Client: The target is a FeS cluster biogenesis domain-containing protein from the Bacteroidota/Chlorobiota group: MNKFLPLEITSLALQEIKNIKQNKGIPAEYALRIGIRGGGCSASYLIGFDKPKPSDETYEIEDLQILIDKKHLMYLIDLQVDFEETSEGRGFTFTKKTK

The starting nanobody, numbered sequentially along its chain, is: QVQLVESGGGLVQAGGSLRLSCAASGLDVDDYSMAWFRRAPGKEREFVAAISGIFGTPYYADSVKGRFTISRDHAKNTVSLQMNSLRPEDTAVYYCAAAPPVFWVDVLDEDEYDYWGQGTRVTVSA

Predicted starting complex, target first:
Amino acid sequence: MNKFLPLEITSLALQEIKNIKQNKGIPAEYALRIGIRGGGCSASYLIGFDKPKPSDETYEIEDLQILIDKKHLMYLIDLQVDFEETSEGRGFTFTKKTK
Amino acid sequence: QVQLVESGGGLVQAGGSLRLSCAASGLDVDDYSMAWFRRAPGKEREFVAAISGIFGTPYYADSVKGRFTISRDHAKNTVSLQMNSLRPEDTAVYYCAAAPPVFWVDVLDEDEYDYWGQGTRVTVSA
Repeated sequence: MNKFLPLEITSLALQEIKNIKQNKGIPAEYALRIGIRGGGCSASYLIGFDKPKPSDETYEIEDLQILIDKKHLMYLIDLQVDFEETSEGRGFTFTKKTK
Repeated sequence: QVQLVESGGGLVQAGGSLRLSCAASGLDVDDYSMAWFRRAPGKEREFVAAISGIFGTPYYADSVKGRFTISRDHAKNTVSLQMNSLRPEDTAVYYCAAAPPVFWVDVLDEDEYDYWGQGTRVTVSA
């Protein structure tokens, strides 16, 4: 039974993540980790590649494996991960939906 | 051998702008997570802004969001901090820092940064 990812990764962000993993030669055993630092309204959302740990919940979307530490899981519900290009640069954005 | 050299500090009136620059050698600013930290007189060093390494995601302390912009210039191998709408509480020594190119790093945590510049002083007068 597949687990539902508690956050959204837009098609653009997903493609850019896949491109980074391929172009930077990230080893196949590494998956995308999404995490959080801080709390409340001051939280910062972190993104990177990491190996699975026993404390992780593991998800998959379009052949990309995603790791979320169980202790972070409830704080990432309804997060949207997007990718934007602006005059200030290229980068991933994180928006918490207020539902 | 990694070196980080900050420049662009100075005295500015409240409401003014400054652009800090950090020249890097011995590393590629597009592969390392790069950050600015600051230390005000009598206070501990605090996070200001960062760009995560290969993801290029910018991060800002709440106190500077909307006023400060961090950027990288690959051709010059520099990281810059554009500081607008400066306030007296922005007065501090500003440090450039770099974290090694690992796959996962907490860019807000100063303990992740192995390389530091000597700092550049910014004074914002009322």

Consultant: Every structure and outcome here comes from comparing computed models, not from measurement.

Client: The first candidate has I54Q and F55W. Binder I54 touches target I20, K24 and F49, while binder F55 touches target L32, I47, G48, F49 and F92. Does it bind more tightly?

Consultant: No, predicted binding is far weaker, with no reliable pose. Glutamine's polarity or tryptophan's bulk may upset this largely hydrophobic patch.

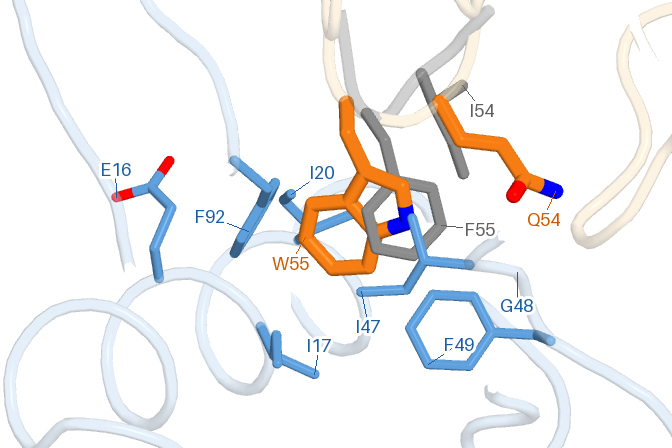
I54Q and F55W laid onto the starting pose near target I20, F49 and F92, with old side chains gray, new ones orange and target residues blue. These views use one predicted model apiece and draw its polar contacts as dashes; the discussion ignores those that don't recur across predictions.

Client: If the binder carried only I54H, at that same CDR2 site, would binding get stronger?

Consultant: No, it is predicted to weaken sharply, again without a dependable pose. Histidine may be too polar beside target I20 and F49.

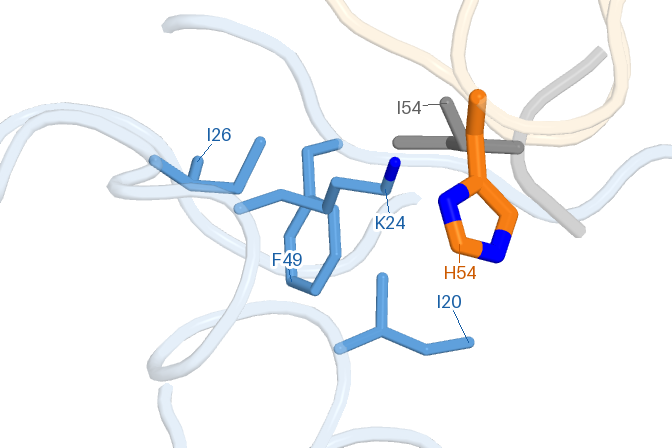
I54H beside target I20, K24, I26 and F49.

Client: Should I prioritize P58R with W104F? Binder P58 has no steady contact; W104, in CDR3, lies against target R33, L46, I47, G48 and D50.

Consultant: Yes, predicted binding rises greatly, making this the current lead. Binder R58 touches target E88 and hydrogen-bonds to its backbone. Binder F104 keeps tryptophan's partners, adding target G35 and a backbone hydrogen bond with F49, though binder I54 loses F49. The smaller ring may sit better, but either swap could drive the gain.

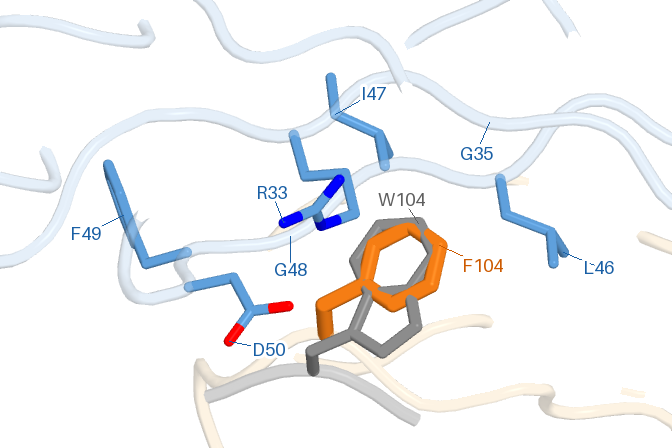
W104F among target R33, G35, L46, G48, F49 and D50.

Client: Binder Y59 rests on target S44, Y45 and L46, hydrogen-bonding to the Y45 backbone. Does Y59R bind more tightly than the current lead?

Consultant: No, modelled binding is much weaker, and no convincing pose emerges. A flexible, charged arginine probably cannot replace the ring along this strand.

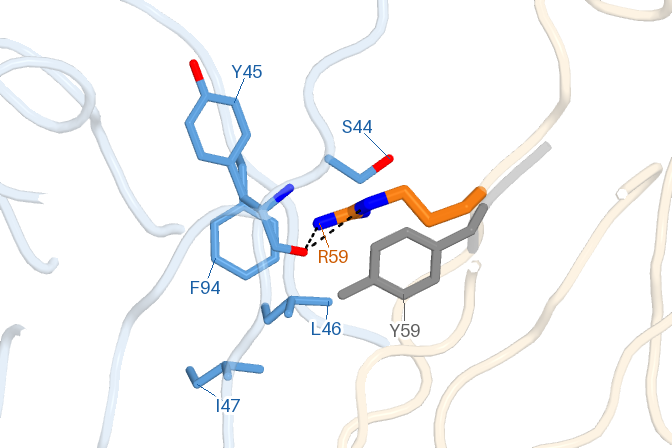
Y59R beside target S44, Y45 and L46.

Client: Would F55I strengthen binding? Binder F55 now contacts target I20, L32, I47, G48, F49 and F92, with a backbone hydrogen bond to F92.

Consultant: No, it is expected to weaken greatly. Isoleucine loses target L32, G48 and that bond, and binder T57 loses its own bond to F92. Binder R58 gains one to the target R90 backbone but stops packing against E88. Isoleucine seems too short to fill the site.

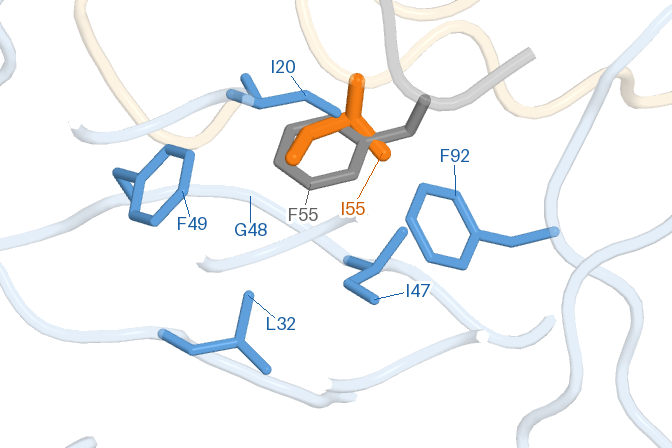
F55I among target I20, L32, I47, G48, F49 and F92.

Client: Should I prioritize Y59I, replacing the tyrosine along target S44, Y45 and L46?

Consultant: No, predicted binding falls steeply. Isoleucine only grazes those residues, and the hydrogen bond is gone. Alongside Y59R, this suggests the site needs tyrosine's ring, hydroxyl or both.

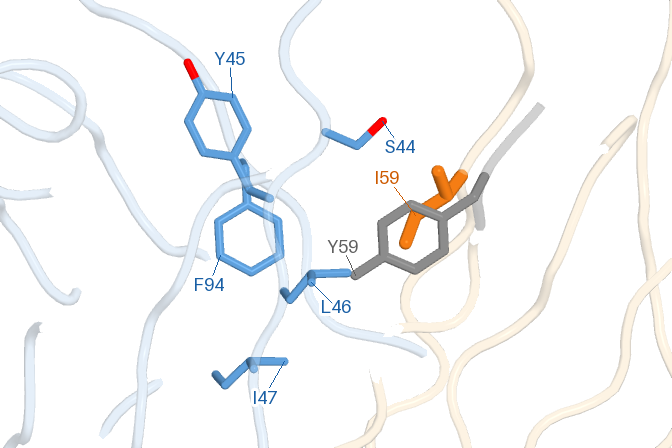
Y59I beside target S44, Y45 and L46.

Client: Binder I54 currently touches target I20 and K24. Does the I54M candidate bind more tightly?

Consultant: No, predicted binding is essentially unchanged, so isoleucine stays. Methionine trades target K24 for F49, while CDR3 gains some contacts and loses others. Another hydrophobic side chain appears acceptable here.

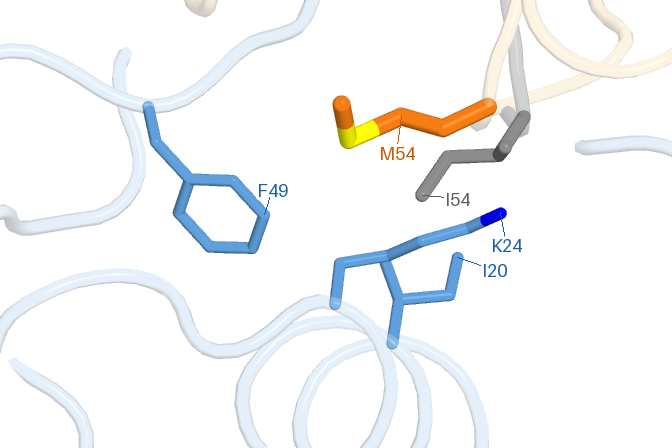
I54M near target I20, K24 and F49.

Client: If the binder carried F55T and G56R, would binding get stronger? Its F55 fills the hydrophobic site, while G56 only brushes target R90, G91 and F92.

Consultant: No, computed binding drops sharply. Threonine keeps only target I47 and F92, and binder R56 lands near the positive target R90. Binder I54 also exchanges target I20 and K24 for F49. Lost packing and charge repulsion may both contribute.

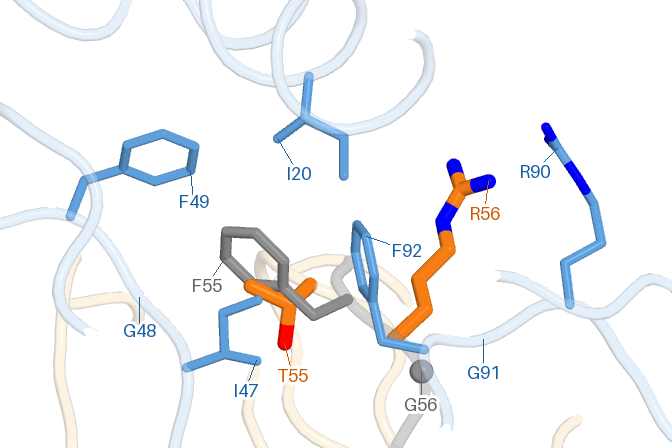
F55T and G56R near target I47, F49, R90 and F92.

Client: Is R58P with D109Y worth prioritizing? Binder R58 holds target E88, and binder D109 hardly reaches target R37.

Consultant: No, predicted binding falls a long way, leaving the pose uncertain. Losing the E88 contact could matter, but the starting design docks with proline there, so D109Y may share the blame.

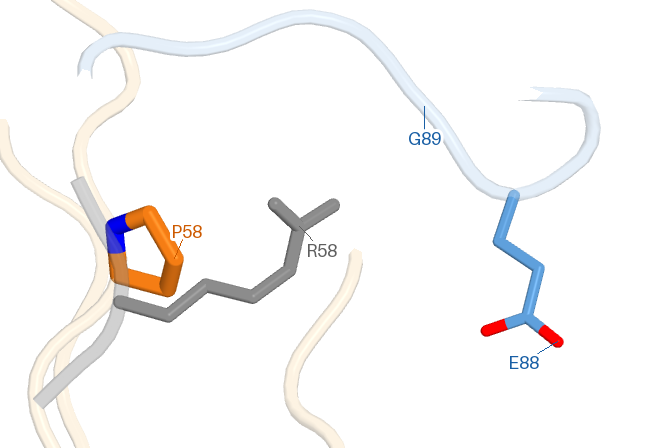
R58P beside target E88 and G89.

Client: Does T57M with F104V bind more tightly? Binder T57 bonds to the target F92 backbone and touches F94; binder F104 spans target R33, G35 and L46 through D50.

Consultant: No, modelled binding is far weaker. Methionine touches target F92 and F94 without the hydrogen bond, valine retains only L46 and G48, and binder R58 lets go of target E88. Valine looks too small, though the swaps' effects cannot be separated.

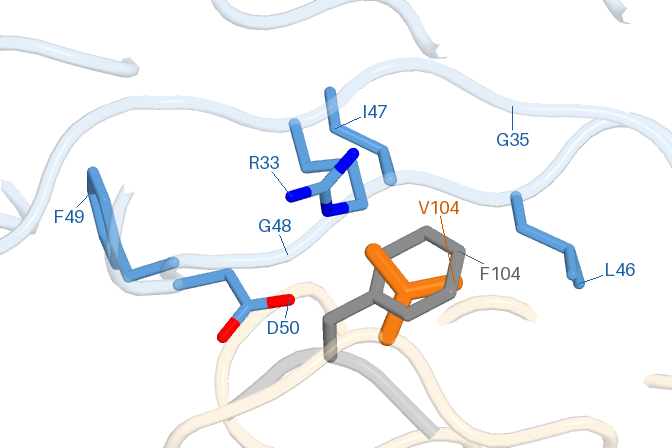
F104V among target R33, G35, L46, G48, F49 and D50.

Client: Binder F103 leans on target Y30 and F49. Would F103P make binding stronger?

Consultant: Yes, it is predicted to get stronger, and this becomes the current lead. Proline merely skims target Y30, F49 and D50. Binder I54 regains target F49, but other contacts disappear, so contacts don't explain the gain. Proline might stiffen CDR3 in a useful shape.

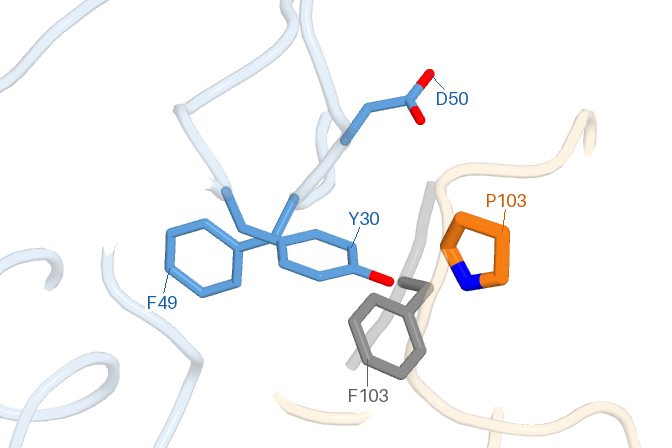
F103P near target Y30, F49 and D50.

Client: Should I prioritize I54L with L108F? Binder I54 meets target I20, K24 and F49; binder L108 meets target R37.

Consultant: There is no particular reason to; predicted binding is about the same, and neither swap is kept. Binder L54 adds target I26, and binder F108 adds target S44 and L46. Hydrogen bonds lost from binder T57 and D62 may offset that packing.

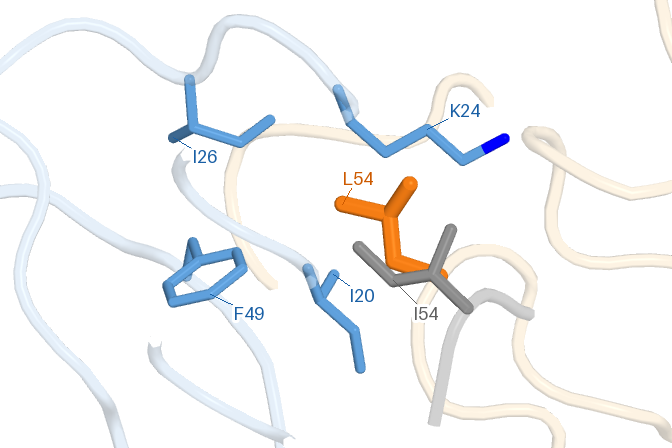
I54L beside target I20, K24, I26 and F49.

Client: Does D31N with I54F bind more tightly? Binder D31, in CDR1, forms a salt bridge with target K24, which binder I54 touches along with I20 and F49.

Consultant: Yes, predicted binding is tighter, and both swaps enter the current lead. Binder N31 hydrogen-bonds to target K24, and the new ring adds target I26. Elsewhere, binder R58 gains a salt bridge with target E88, and binder V102 reaches target F49. Phenylalanine may fill the hydrophobic patch better, though this candidate doesn't isolate it.

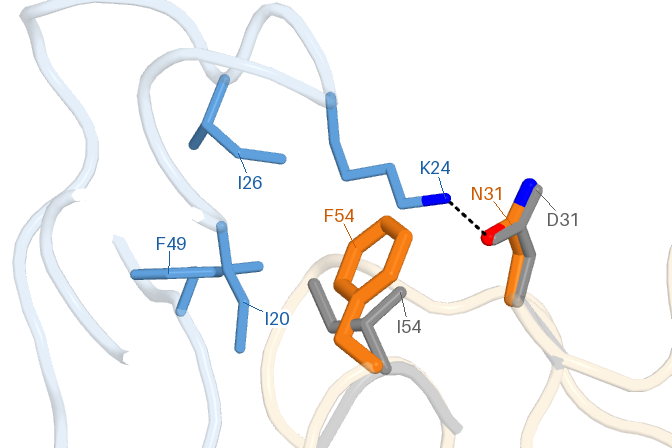
I54F and D31N near target I20, K24, I26 and F49.

Client: Binder D106 sits against target R37 and L46, forming a salt bridge with R37. Would D106Q strengthen binding?

Consultant: No, it is expected to weaken greatly, with no trustworthy pose. Neutral glutamine cannot form the salt bridge, which suggests the negative charge matters.

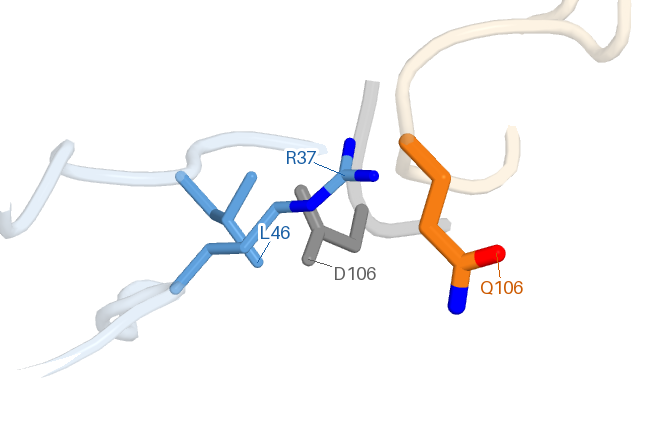
D106Q beside target R37 and L46.

Client: Should I prioritize N31D with E110P? Binder N31 hydrogen-bonds to target K24; binder E110 has no lasting contact.

Consultant: Not especially; computed binding is essentially unchanged, so the current lead stands. The salt bridge to target K24 returns, the one to target E88 goes, and proline makes no steady contact. Either polar partner for K24 seems adequate.

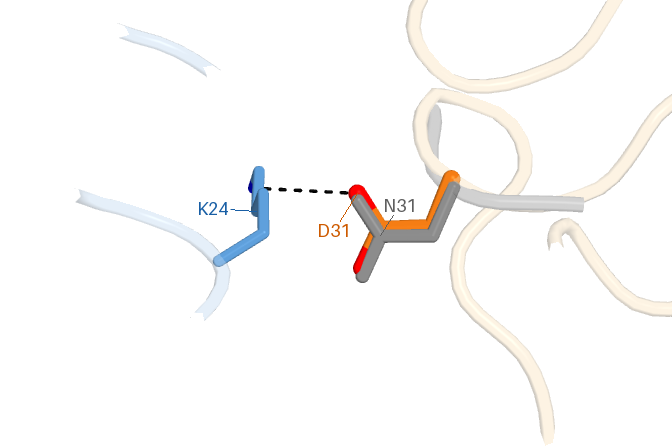
N31D beside target K24.

Client: Binder V102 touches target F49. Does V102I bind more tightly?

Consultant: No, predicted binding stays about level, so valine remains. Isoleucine also reaches target Y30, apparently to little benefit.

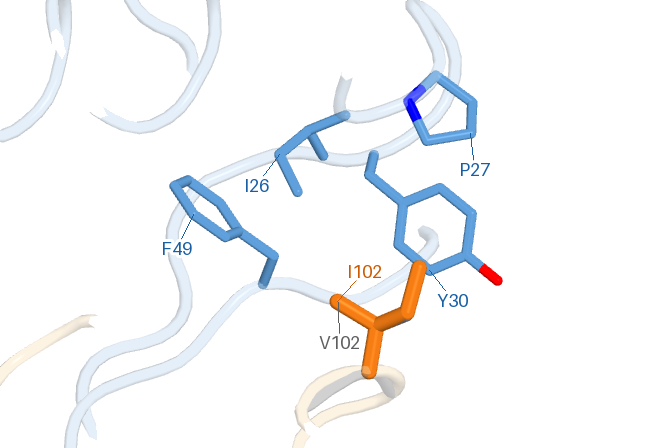
V102I near target I26, P27, Y30 and F49.

Client: Which candidate ranks highest overall?

Consultant: The one carrying D31N, I54F, P58R, F103P and W104F, predicted to bind far better than the start, with a confidently modelled interface: QVQLVESGGGLVQAGGSLRLSCAASGLDVDNYSMAWFRRAPGKEREFVAAISGFFGTRYYADSVKGRFTISRDHAKNTVSLQMNSLRPEDTAVYYCAAAPPVPFVDVLDEDEYDYWGQGTRVTVSA

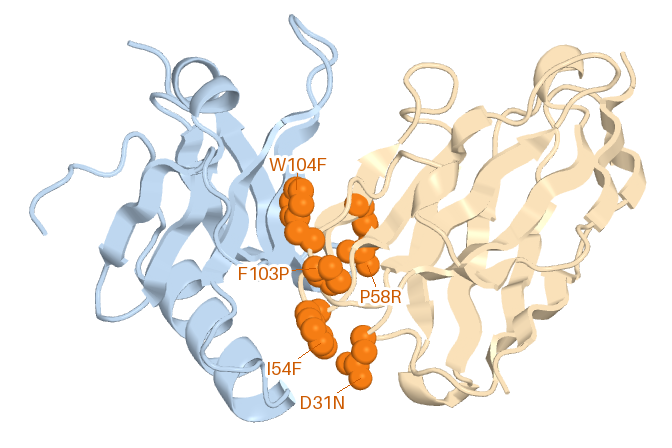
The whole final complex, with the target pale blue, the binder pale orange and side chains that differ from the start as orange spheres.

Client: What does this target want from a binder?

Consultant: The predictions favor aromatic packing along its strands, secured by hydrogen bonds to its backbone. Binder F55 fills the site around target L32, I47, F49 and F92; binder Y59 covers target S44 to L46; and binder F104 lies between target R33 and the strand carrying F49. Binder position 54 suits a hydrophobic residue, with phenylalanine in the top candidate.

Around that core, they favor binder D106 opposite target R37, binder R58 near target E88, binder T57 against the target F92 backbone, and asparagine or aspartate facing target K24. Proline is preferred at binder 103, while 102 and 108 appear to tolerate larger hydrophobic residues.

They argue against polar residues at binder 54, losing the rings at 55, 59 or 104, neutralizing 106, and placing positive charge beside target R90, though the warnings about 104 and R90 rest on paired swaps. Extra contacts alone do not reliably improve predicted binding.